# Mutating a nanobody against a DUF222 domain protein

The surface covered by the starting nanobody had two main parts: an extended loop near the target's N-terminus, and one face of a helix near its C-terminus. The target was a DUF222 domain-containing protein from Pseudonocardia, possibly just one domain of it. No affinity was measured for any design, and all structures and outcomes here are computed predictions.

Target sequence: MSPSTNQPLLTPRHLAMLRAVAAGRGEALCGCEPDLLIDGRFCDHLATHELFHAGLIITAEPGPIGRRVAADITDIGRQALTVA

Starting nanobody: QVQLVESGGGSVQAGGSLRLSCAASGVTSSINTMGWFRQAPGKQREFVAAINVKDGDTYYADSVKGRFTITRDNAKNTMYLQMDSLKPEDTAVYYCNAITRIEPNILALYWGQGTQVTVSS

Predicted structure:
């Protein structure tokens, strides 16, 4: 067995981040791989990347590298919260 | 484990239609949501449509509302995306996706390999 066969998982950390974004507490730091801030604090970079790549969160608007913009939850992100 | 296989992609002229299929196999009783995403060259993957398999509710991106219809055949564990009034902007690789619950507060995301849709003017 090797880790390369792992499916992407949404853990309690991911779900907490999603709930915070859904509550309007999320900002994204724009860039090629956006960072997420919840209440002004940076979140785990890997978990952030997984949420953006899976389409569960999105930046509310485009911005230049380094600009903070609102982070929004997507419809599929809301479905993930409902499934949990 | 769940496996997802997309089919139905191809080339069509603007204004045409295509129907995508996503067949699910494996532990399919654990699936709660299935959906479609797409990725055009040079763009991020974007949400297209989803269906909640328990209650049948559907969700669509604004860009496809009124043109695309997502449905599911419970007996075949297959989801469909009927794409009508296609535009060149719909050109992308389309991925099907499934969300399963492994444990309370732990979900697994499954993705297919993608099927190409090309819409010519």
């Amino acid at each position: 067995m090797s880790p390369s066969t792992n499916q992407p998982l949404l853990t309690p950390r991911h779900l907490a981040m999603l709930r915070a974004v859904a509550a309007g507490r999320g900002e994204a730091l724009c860039g090629c791989e956006p960072d997420l801030l919840i209440d002004g604090r940076f979140c785990d970079h890997l978990a952030t990347h997984e949420l953006f790549h899976a389409g569960l969160i999105i930046t509310a608007e485009p911005g230049p590298i380094g600009r903070r913009v609102a982070a929004d939850i997507t419809d599929i992100g809301r479905q993930a919260l409902t499934v949990a | 484990q769940v496996q997802l296989v997309e089919s139905g992609g191809g080339s069509v002229q603007a204004g045409g239609s295509l129907r995508l299929s996503c067949a699910a196999s494996g532990v399919t009783s654990s699936i709660n949501t299935m959906g479609w995403f797409r990725q055009a060259p040079g763009k991020q993957r974007e949400f297209v449509a989803a269906i909640n398999v328990k209650d049948g509710d559907t969700y669509y991106a604004d860009s496809v509302k009124g043109r695309f219809t997502i449905t599911r055949d419970n007996a075949k564990n297959t989801m469909y995306l009927q794409m009508d009034s296609l535009k060149p902007e719909d050109t992308a690789v389309y991925y099907c996706n499934a969300i399963t619950r492994i444990e309370p507060n732990i979900l697994a995301l499954y993705w297919g390999q993608g099927t190409q849709v090309t819409v010519s003017s």

Numbering is sequential along each chain, with no antibody scheme applied. The nanobody's CDR3 ran along target Gln7 to Leu10, hydrogen bonding backbone to backbone. All three CDRs and part of the framework met the helix, from target Asp75 to Val83. A script chose the mutations, always in the nanobody, and each design was compared with the parent sequence, meaning the best so far.

## Design 1: positions 33 and 107

This design had leucine in place of Thr33 and proline in place of Leu107. Thr33 had rested against target Gln79, while Leu107 had contacted target Leu10, Ala80 and Val83 and hydrogen bonded to the Leu10 backbone. Computed binding went down sharply, and no reliable complex was predicted. Proline lacks an amide hydrogen and may have disrupted the backbone pairing, though either mutation could have been responsible.

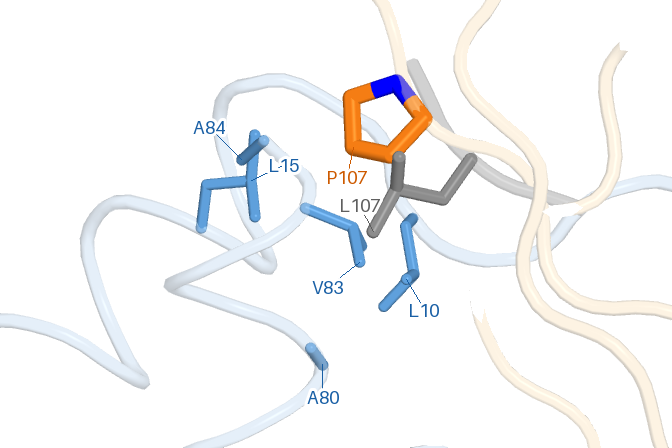
Proline (orange) in place of Leu107 (gray), with target Leu10, Ala80 and Val83 among the residues in blue. The close-ups each come from a single predicted structure, whose polar contacts are dashed; the text counts only contacts that most of the models share.

## Design 2: positions 33 and 107

The same contacts were at stake with asparagine in place of Thr33 and alanine in place of Leu107. The design scored far below the parent sequence, again without a dependable pose. Alanine can still pair through its backbone, so the loss of leucine's hydrophobic bridge between loop and helix was a plausible cause, although Asn33 could not be excluded.

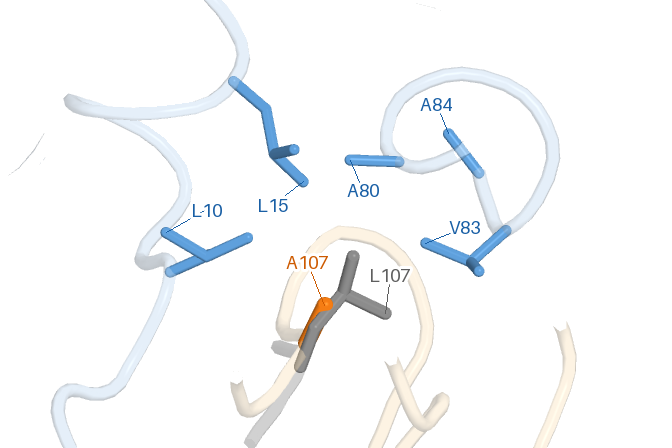
Alanine in place of Leu107, with target Leu10, Ala80 and Val83.

## Design 3: positions 105 and 110

Glycine went in place of Asn105, which had grazed target Pro12, Leu15, Ala84 and their neighbors, and phenylalanine in place of Tyr110, which had lain against target Gln7. The score hardly moved. Gly105 formed a backbone hydrogen bond with target Ala84, and Phe110 kept the Gln7 contact, suggesting that the tyrosine hydroxyl had contributed little.

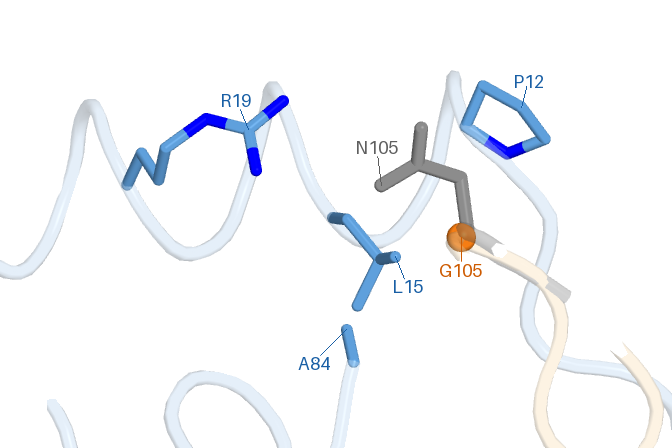
Glycine in place of Asn105, with target Pro12, Leu15, Arg19 and Ala84.

## Design 4: positions 33 and 108

Here alanine stood in place of Thr33, the neighbor of target Gln79, and phenylalanine in place of Ala108, which had only brushed target Pro8 and Leu9. Computed binding stayed about level. Phe108 reached target Gln7 and Leu9, but Ala33 made only faint contact with the helix, and nanobody Leu109 lost its packing with target Leu10. Gains and losses may have cancelled.

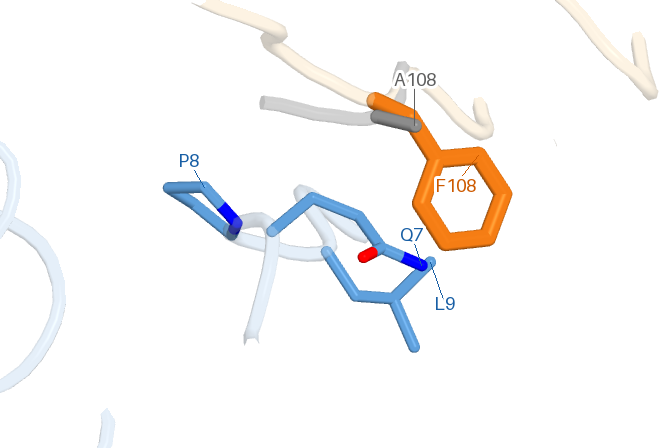
Phenylalanine in place of Ala108, with target Gln7, Pro8 and Leu9.

## Design 5: positions 52 and 99

The mutations were aspartate in place of Asn52, which had hydrogen bonded to target Gln79, and threonine in place of Ile99, which had leaned on target Ile76. The result was far inferior by the score, and its placement was uncertain. Aspartate removed a hydrogen bond donor and threonine shrank a hydrophobic contact, and either might have loosened the hold on the helix.

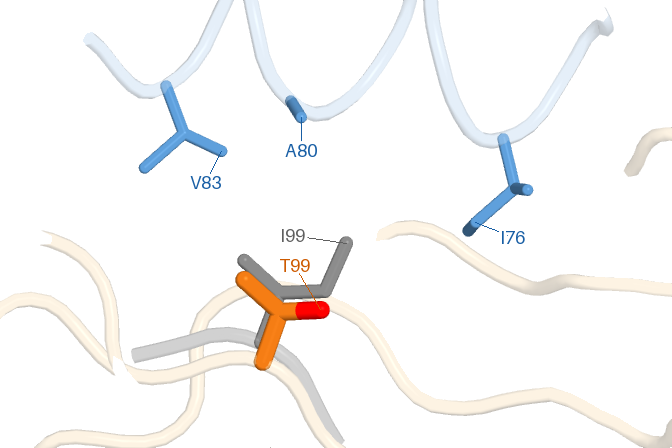
Threonine in place of Ile99, with target Ile76, Ala80 and Val83.

## Design 6: positions 104 and 105

CDR3 received aspartate in place of Pro104, which had no consistent target contact, and aspartate in place of Asn105, which had lightly touched the region around target Pro12. Computed binding went up greatly, and this became the parent sequence.

Asp105 settled against target Pro12, while Asp104 found no stable partner. The pose shifted: nanobody Phe37 gained target Asp75 and Gln79, and Phe47 formed a backbone hydrogen bond to Asp75, while Asn52 and Tyr59 lost their bonds to Gln79. Removing proline may have let the loop seat differently, but the two mutations were not separated.

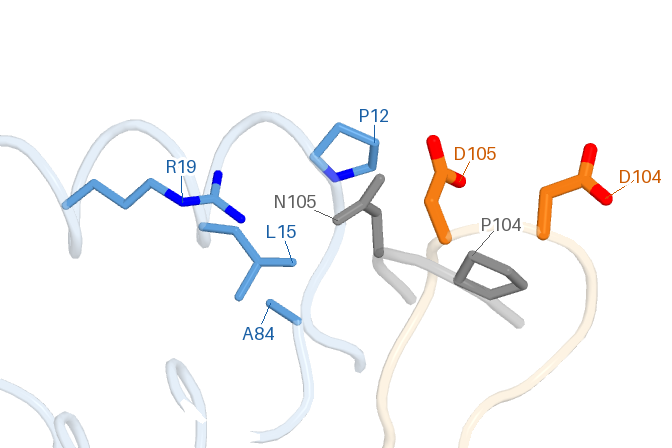
Aspartate in place of both Pro104 and Asn105, with target Pro12, Leu15, Arg19 and Ala84.

## Design 7: position 109

The only mutation was methionine in place of Leu109, which by now merely skimmed target Gln7, Leu56 and Ile76. It scored far below the parent sequence. Met109 paired with the backbone of target Pro8 and contacted Leu10, Ala54 and Leu56, but the pose moved, and the framework lost its recent contacts with target Asp75 and Gln79. The longer side chain probably fitted at the expense of the overall seating.

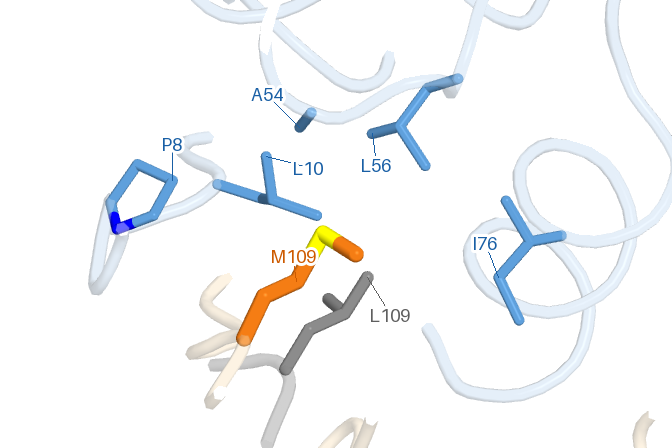
Methionine in place of Leu109, with target Pro8, Leu10, Ala54, Leu56 and Ile76.

## Design 8: positions 99 and 107

This design carried methionine in place of Ile99 and threonine in place of Leu107. Ile99 had covered target Gln79, Ala80 and Val83, and Leu107 had sat among target Leu10, Leu15, Val83 and Ala84. Computed binding fell steeply, and no convincing complex emerged. Short, polar threonine seemed a poor match for that greasy patch, though methionine may have shared the blame.

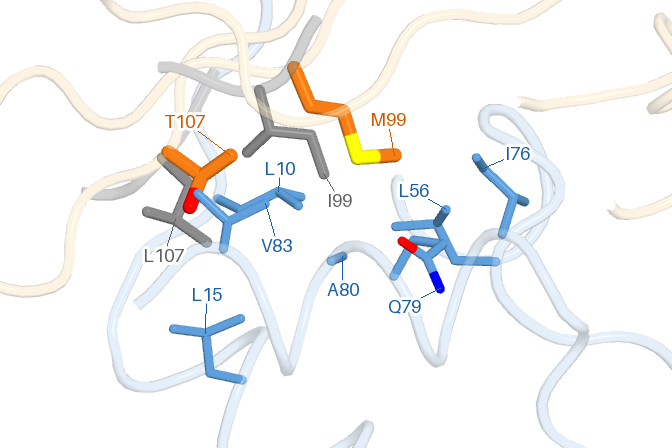
Methionine in place of Ile99 and threonine in place of Leu107, with target Leu10, Leu15, Gln79, Ala80 and Val83.

## Design 9: positions 33 and 110

Tyrosine was put in place of Thr33, then only marginally touching target Gln79 and Val83, and lysine in place of Tyr110, then against target Ser4. By the score, the design was far inferior. Tyr33 engaged both helix residues and Lys110 met target Gln7, but nanobody Phe37 lost Gln79 and Leu107 lost target Leu15. The bulky tyrosine may have propped the interface open, though lysine's part was unresolved.

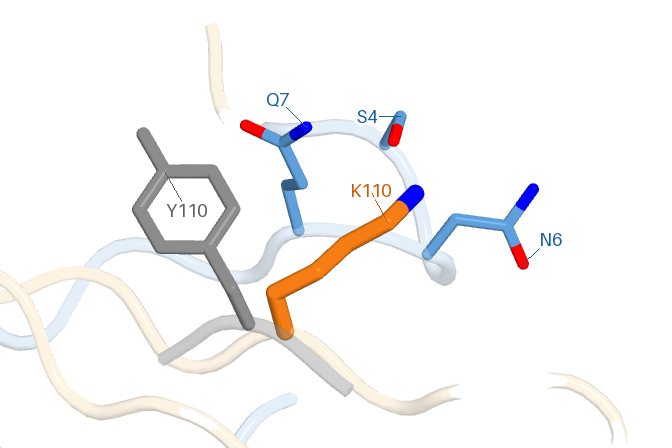
Lysine in place of Tyr110, with target Ser4, Asn6 and Gln7.

## Design 10: positions 101 and 105

Lysine came in place of Arg101, which had hydrogen bonded to the backbone of target Val83, and glycine in place of Asp105, which had lain against target Pro12. Computed binding went down. Lys101 bonded to the backbones of target Val83 and Ala84, while Gly105 touched little. The pose shifted and the framework lost its Asp75 contacts, so these mutations may have partly undone the seating reached in design 6.

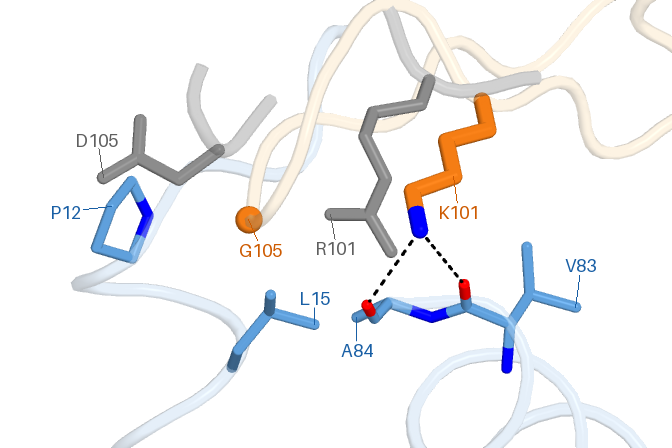
Lysine in place of Arg101 and glycine in place of Asp105, with target Pro12, Leu15, Val83 and Ala84.

## Design 11: position 32

CDR1 took glutamate in place of Asn32, which had contacted target Val83. The design scored above the parent sequence and replaced it. Glu32 kept that contact, nanobody Thr33 joined it on Val83, and Asn52 gained a hydrogen bond to target Thr82, although Phe37, Phe47 and Ile99 gave up some helix contacts. With no salt bridge apparent, the benefit may have come from CDR1 and CDR2 settling against the end of the helix.

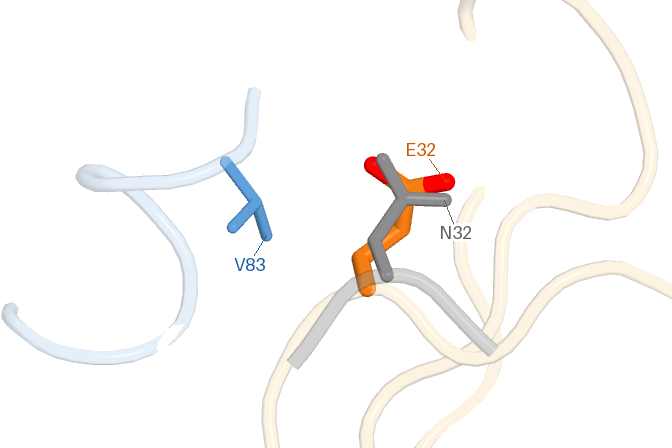
Glutamate in place of Asn32, with target Val83.

## Design 12: positions 34 and 99

Aspartate was introduced in place of Met34, which had scarcely reached target Gln79, and serine in place of Ile99, which had covered target Gln79 and Ala80. Computed binding dropped a long way, with no trustworthy pose. This methionine usually points into an antibody domain's core, where a charge would be costly, and serine offered the helix little surface. Either could explain the loss.

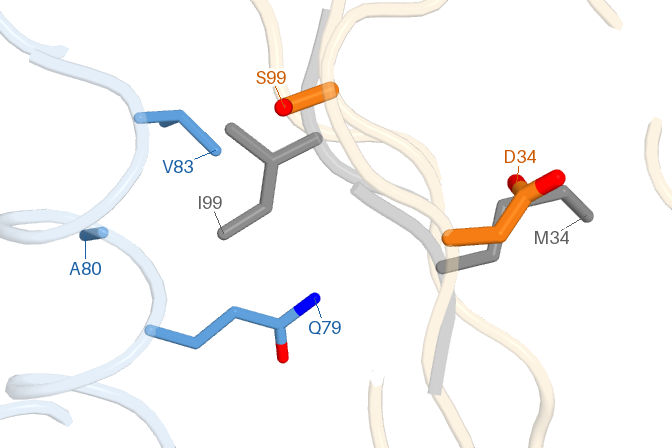
Aspartate in place of Met34 and serine in place of Ile99, with target Gln79, Ala80 and Val83.

## Design 13: position 109

Glycine stood in place of Leu109, whose contacts with target Gln7, Pro8, Ala54, Leu56 and Ile76 had all been light. The design scored far below the parent sequence and could not be placed reliably. Leucine apparently mattered more than its contacts implied, perhaps by filling space or steadying CDR3.

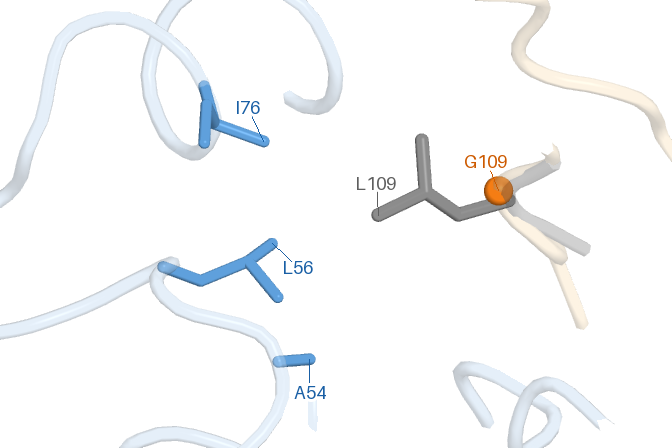
Glycine in place of Leu109, laid onto the parent sequence's pose, with target Ala54, Leu56 and Ile76.

## Design 14: position 109

The same lightly touching site next held phenylalanine in place of Leu109. This was far inferior by the score. Phe109 paired with the backbone of target Pro8 and contacted Pro8, Leu10 and Leu56. However, nanobody Thr33, Asn52 and Asn97 lost their interactions with target Val83, Thr82 and Gln79, respectively. As with methionine, a closer local fit seemed to cost contacts along the helix.

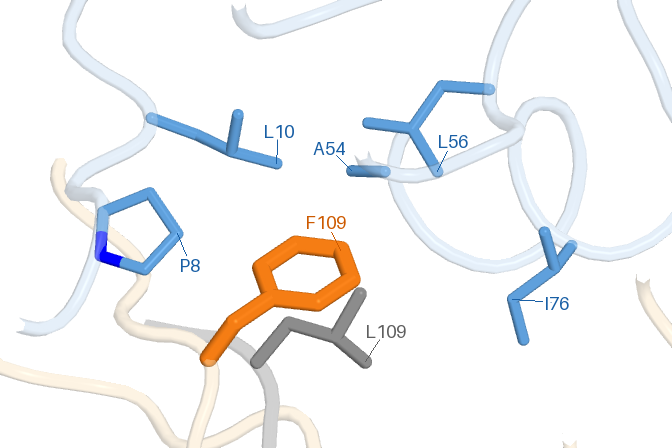
Phenylalanine in place of Leu109, with target Pro8, Leu10, Ala54, Leu56 and Ile76.

## Design 15: positions 99 and 108

This design combined tyrosine in place of Ile99, which had lain over target Gln79 and Ala80, with arginine in place of Ala108, which had grazed target Leu9. Computed binding went up, and both mutations passed into the parent sequence.

Tyr99 kept the helix contacts and added a hydrogen bond to the backbone of target Ile76, a combination suited to a ring with a polar tip. Arg108 lay along target Gln7 and Leu9 and bonded to the Gln7 backbone. Nanobody Leu109 regained its pairing with target Pro8, while Leu107 traded side-chain contact with target Leu10 and Leu15 for Ala80. This design alone could not apportion the credit.

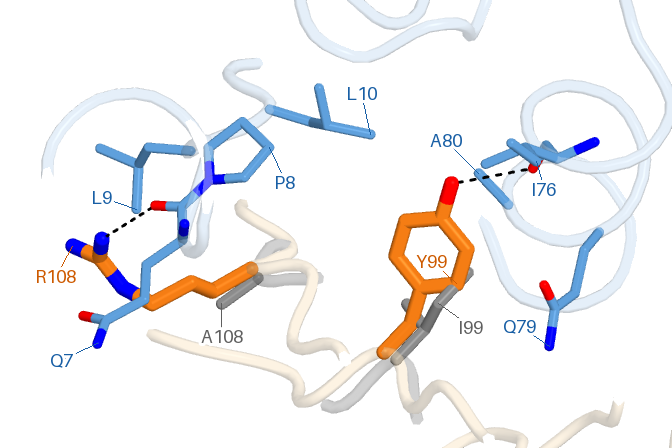
Tyrosine in place of Ile99 and arginine in place of Ala108, with target Gln7, Leu9, Ile76, Gln79 and Ala80.

## Design 16: positions 99 and 110

Leucine went in place of Tyr99, which had bonded to the backbone of target Ile76, and in place of Tyr110, which had contacted target Gln7. The design scored below the parent sequence. Both leucines still touched the target, but the Ile76 bond was gone, and nanobody Asn52 lost target Thr82 and Val83. The missing hydroxyl at 99 was a likely contributor, though position 110 had changed too.

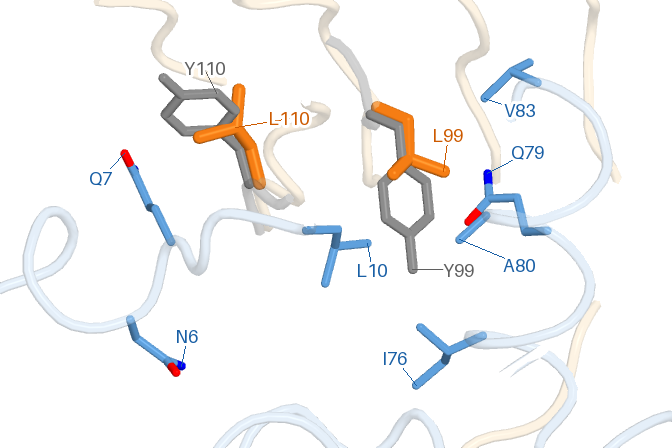
Leucine in place of both Tyr99 and Tyr110, with target Gln7, Ile76, Gln79, Ala80 and Val83.

## Design 17: position 108

Alanine returned in place of Arg108, which had engaged target Gln7 and Leu9. Computed binding was essentially unchanged, and the parent sequence kept its arginine. Ala108 only brushed the target's loop, so arginine's contacts appeared dispensable, pointing to Tyr99 as the main source of the gain in design 15.

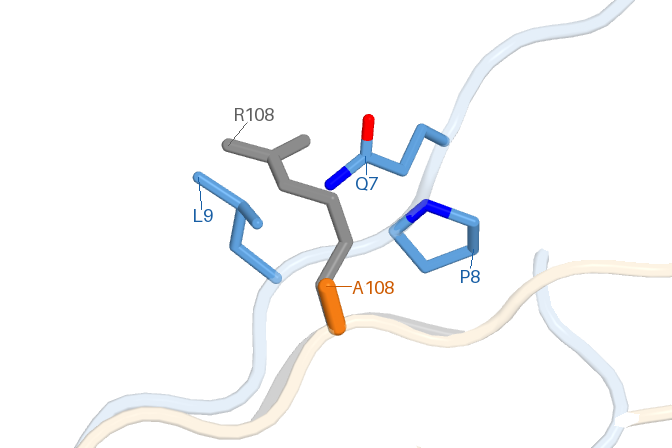
Alanine in place of Arg108, with target Gln7, Pro8 and Leu9.

## Design 18: positions 99 and 107

The mutations were valine in place of Tyr99, the partner of target Ile76, Gln79 and Ala80, and tryptophan in place of Leu107, which had touched target Ala80 and paired with the Leu10 backbone. The design scored far below the parent sequence. Trp107 kept the pairing and reached target Leu10, Leu15 and Val83, but Val99 could not bond to Ile76, and nanobody Thr33 and Asn52 lost helix contacts. Crowding at 107, the lost bond, or both may have been responsible.

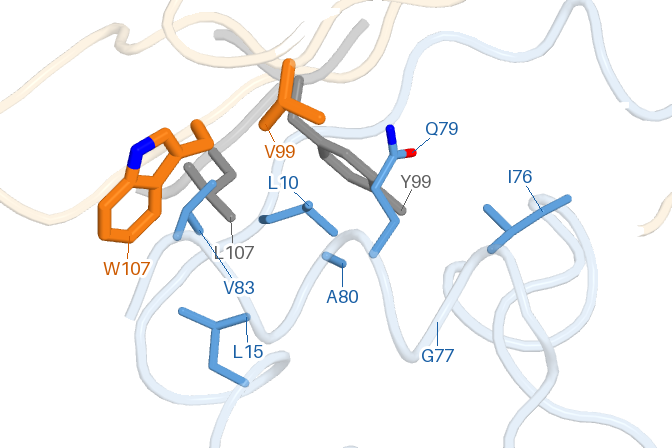
Valine in place of Tyr99 and tryptophan in place of Leu107, with target Leu10, Leu15, Ile76, Gln79 and Val83.

## Design 19: position 105

A charge was reversed with lysine in place of Asp105, which had rested on target Pro12. The design scored about level with the parent sequence and was not carried forward. Lys105 made the same contact, suggesting that the gain in design 6 owed little to negative charge at 105.

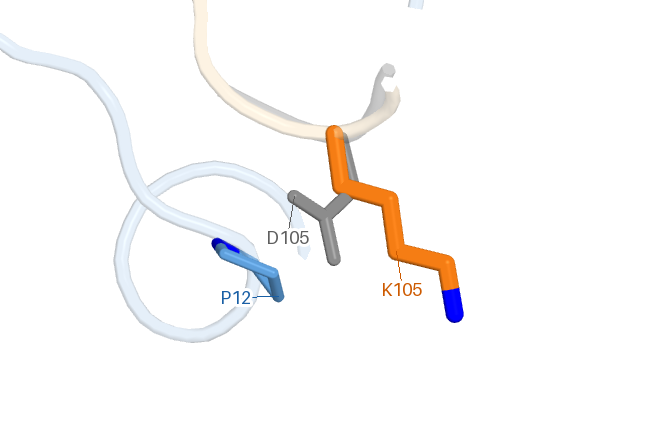
Lysine in place of Asp105, with target Pro12.

## What the predictions favor

Design 15 was the best overall. It scored far above the starting nanobody, had a confidently predicted interface, and carried the mutations to Glu32, Tyr99, Asp104, Asp105 and Arg108.

Final nanobody: QVQLVESGGGSVQAGGSLRLSCAASGVTSSIETMGWFRQAPGKQREFVAAINVKDGDTYYADSVKGRFTITRDNAKNTMYLQMDSLKPEDTAVYYCNAYTRIEDDILRLYWGQGTQVTVSS

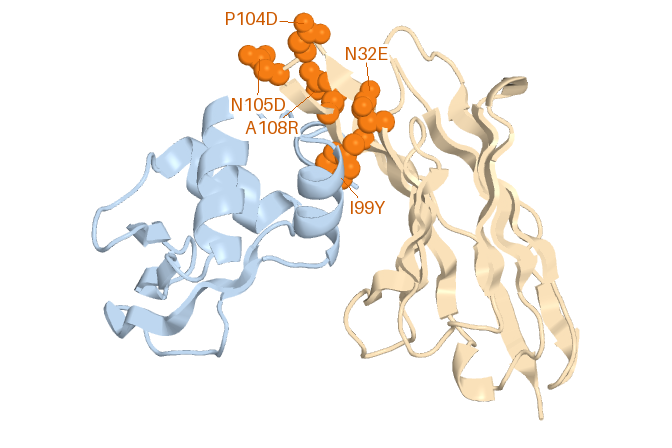
The final complex, with the target in pale blue, the nanobody in pale orange and the side chains that differ from the start as orange spheres.

The predictions favored a binder that held the target's loop and helix together. Along the loop, nanobody positions 107 and 109 paired with the backbones of target Leu10 and Pro8, and leucine was preferred at both. Smaller and larger replacements at 109 all scored far lower. So did every design altering 107, although each carried a second mutation.

On the helix, the favored residues were tyrosine at 99, covering target Gln79 and Ala80 while bonding to the Ile76 backbone, and glutamate at 32, beside target Val83. Nanobody Asn97, Asn52 and Arg101 supplied hydrogen bonds to target Gln79, Thr82 and the Val83 backbone, while framework Phe37, Phe47 and Trp111 covered target Asp75 and Ile76. A small residue appeared safest at 33. The aspartates at 104 and 105 helped as a pair, though 105 also accepted lysine, and 108 tolerated both small and large side chains.

The computed results argued against small polar residues at 99, proline at 107 and a charge at 34, all on evidence from paired mutations. Above all, they argued against gaining local contacts at the cost of the nanobody's seating on the helix.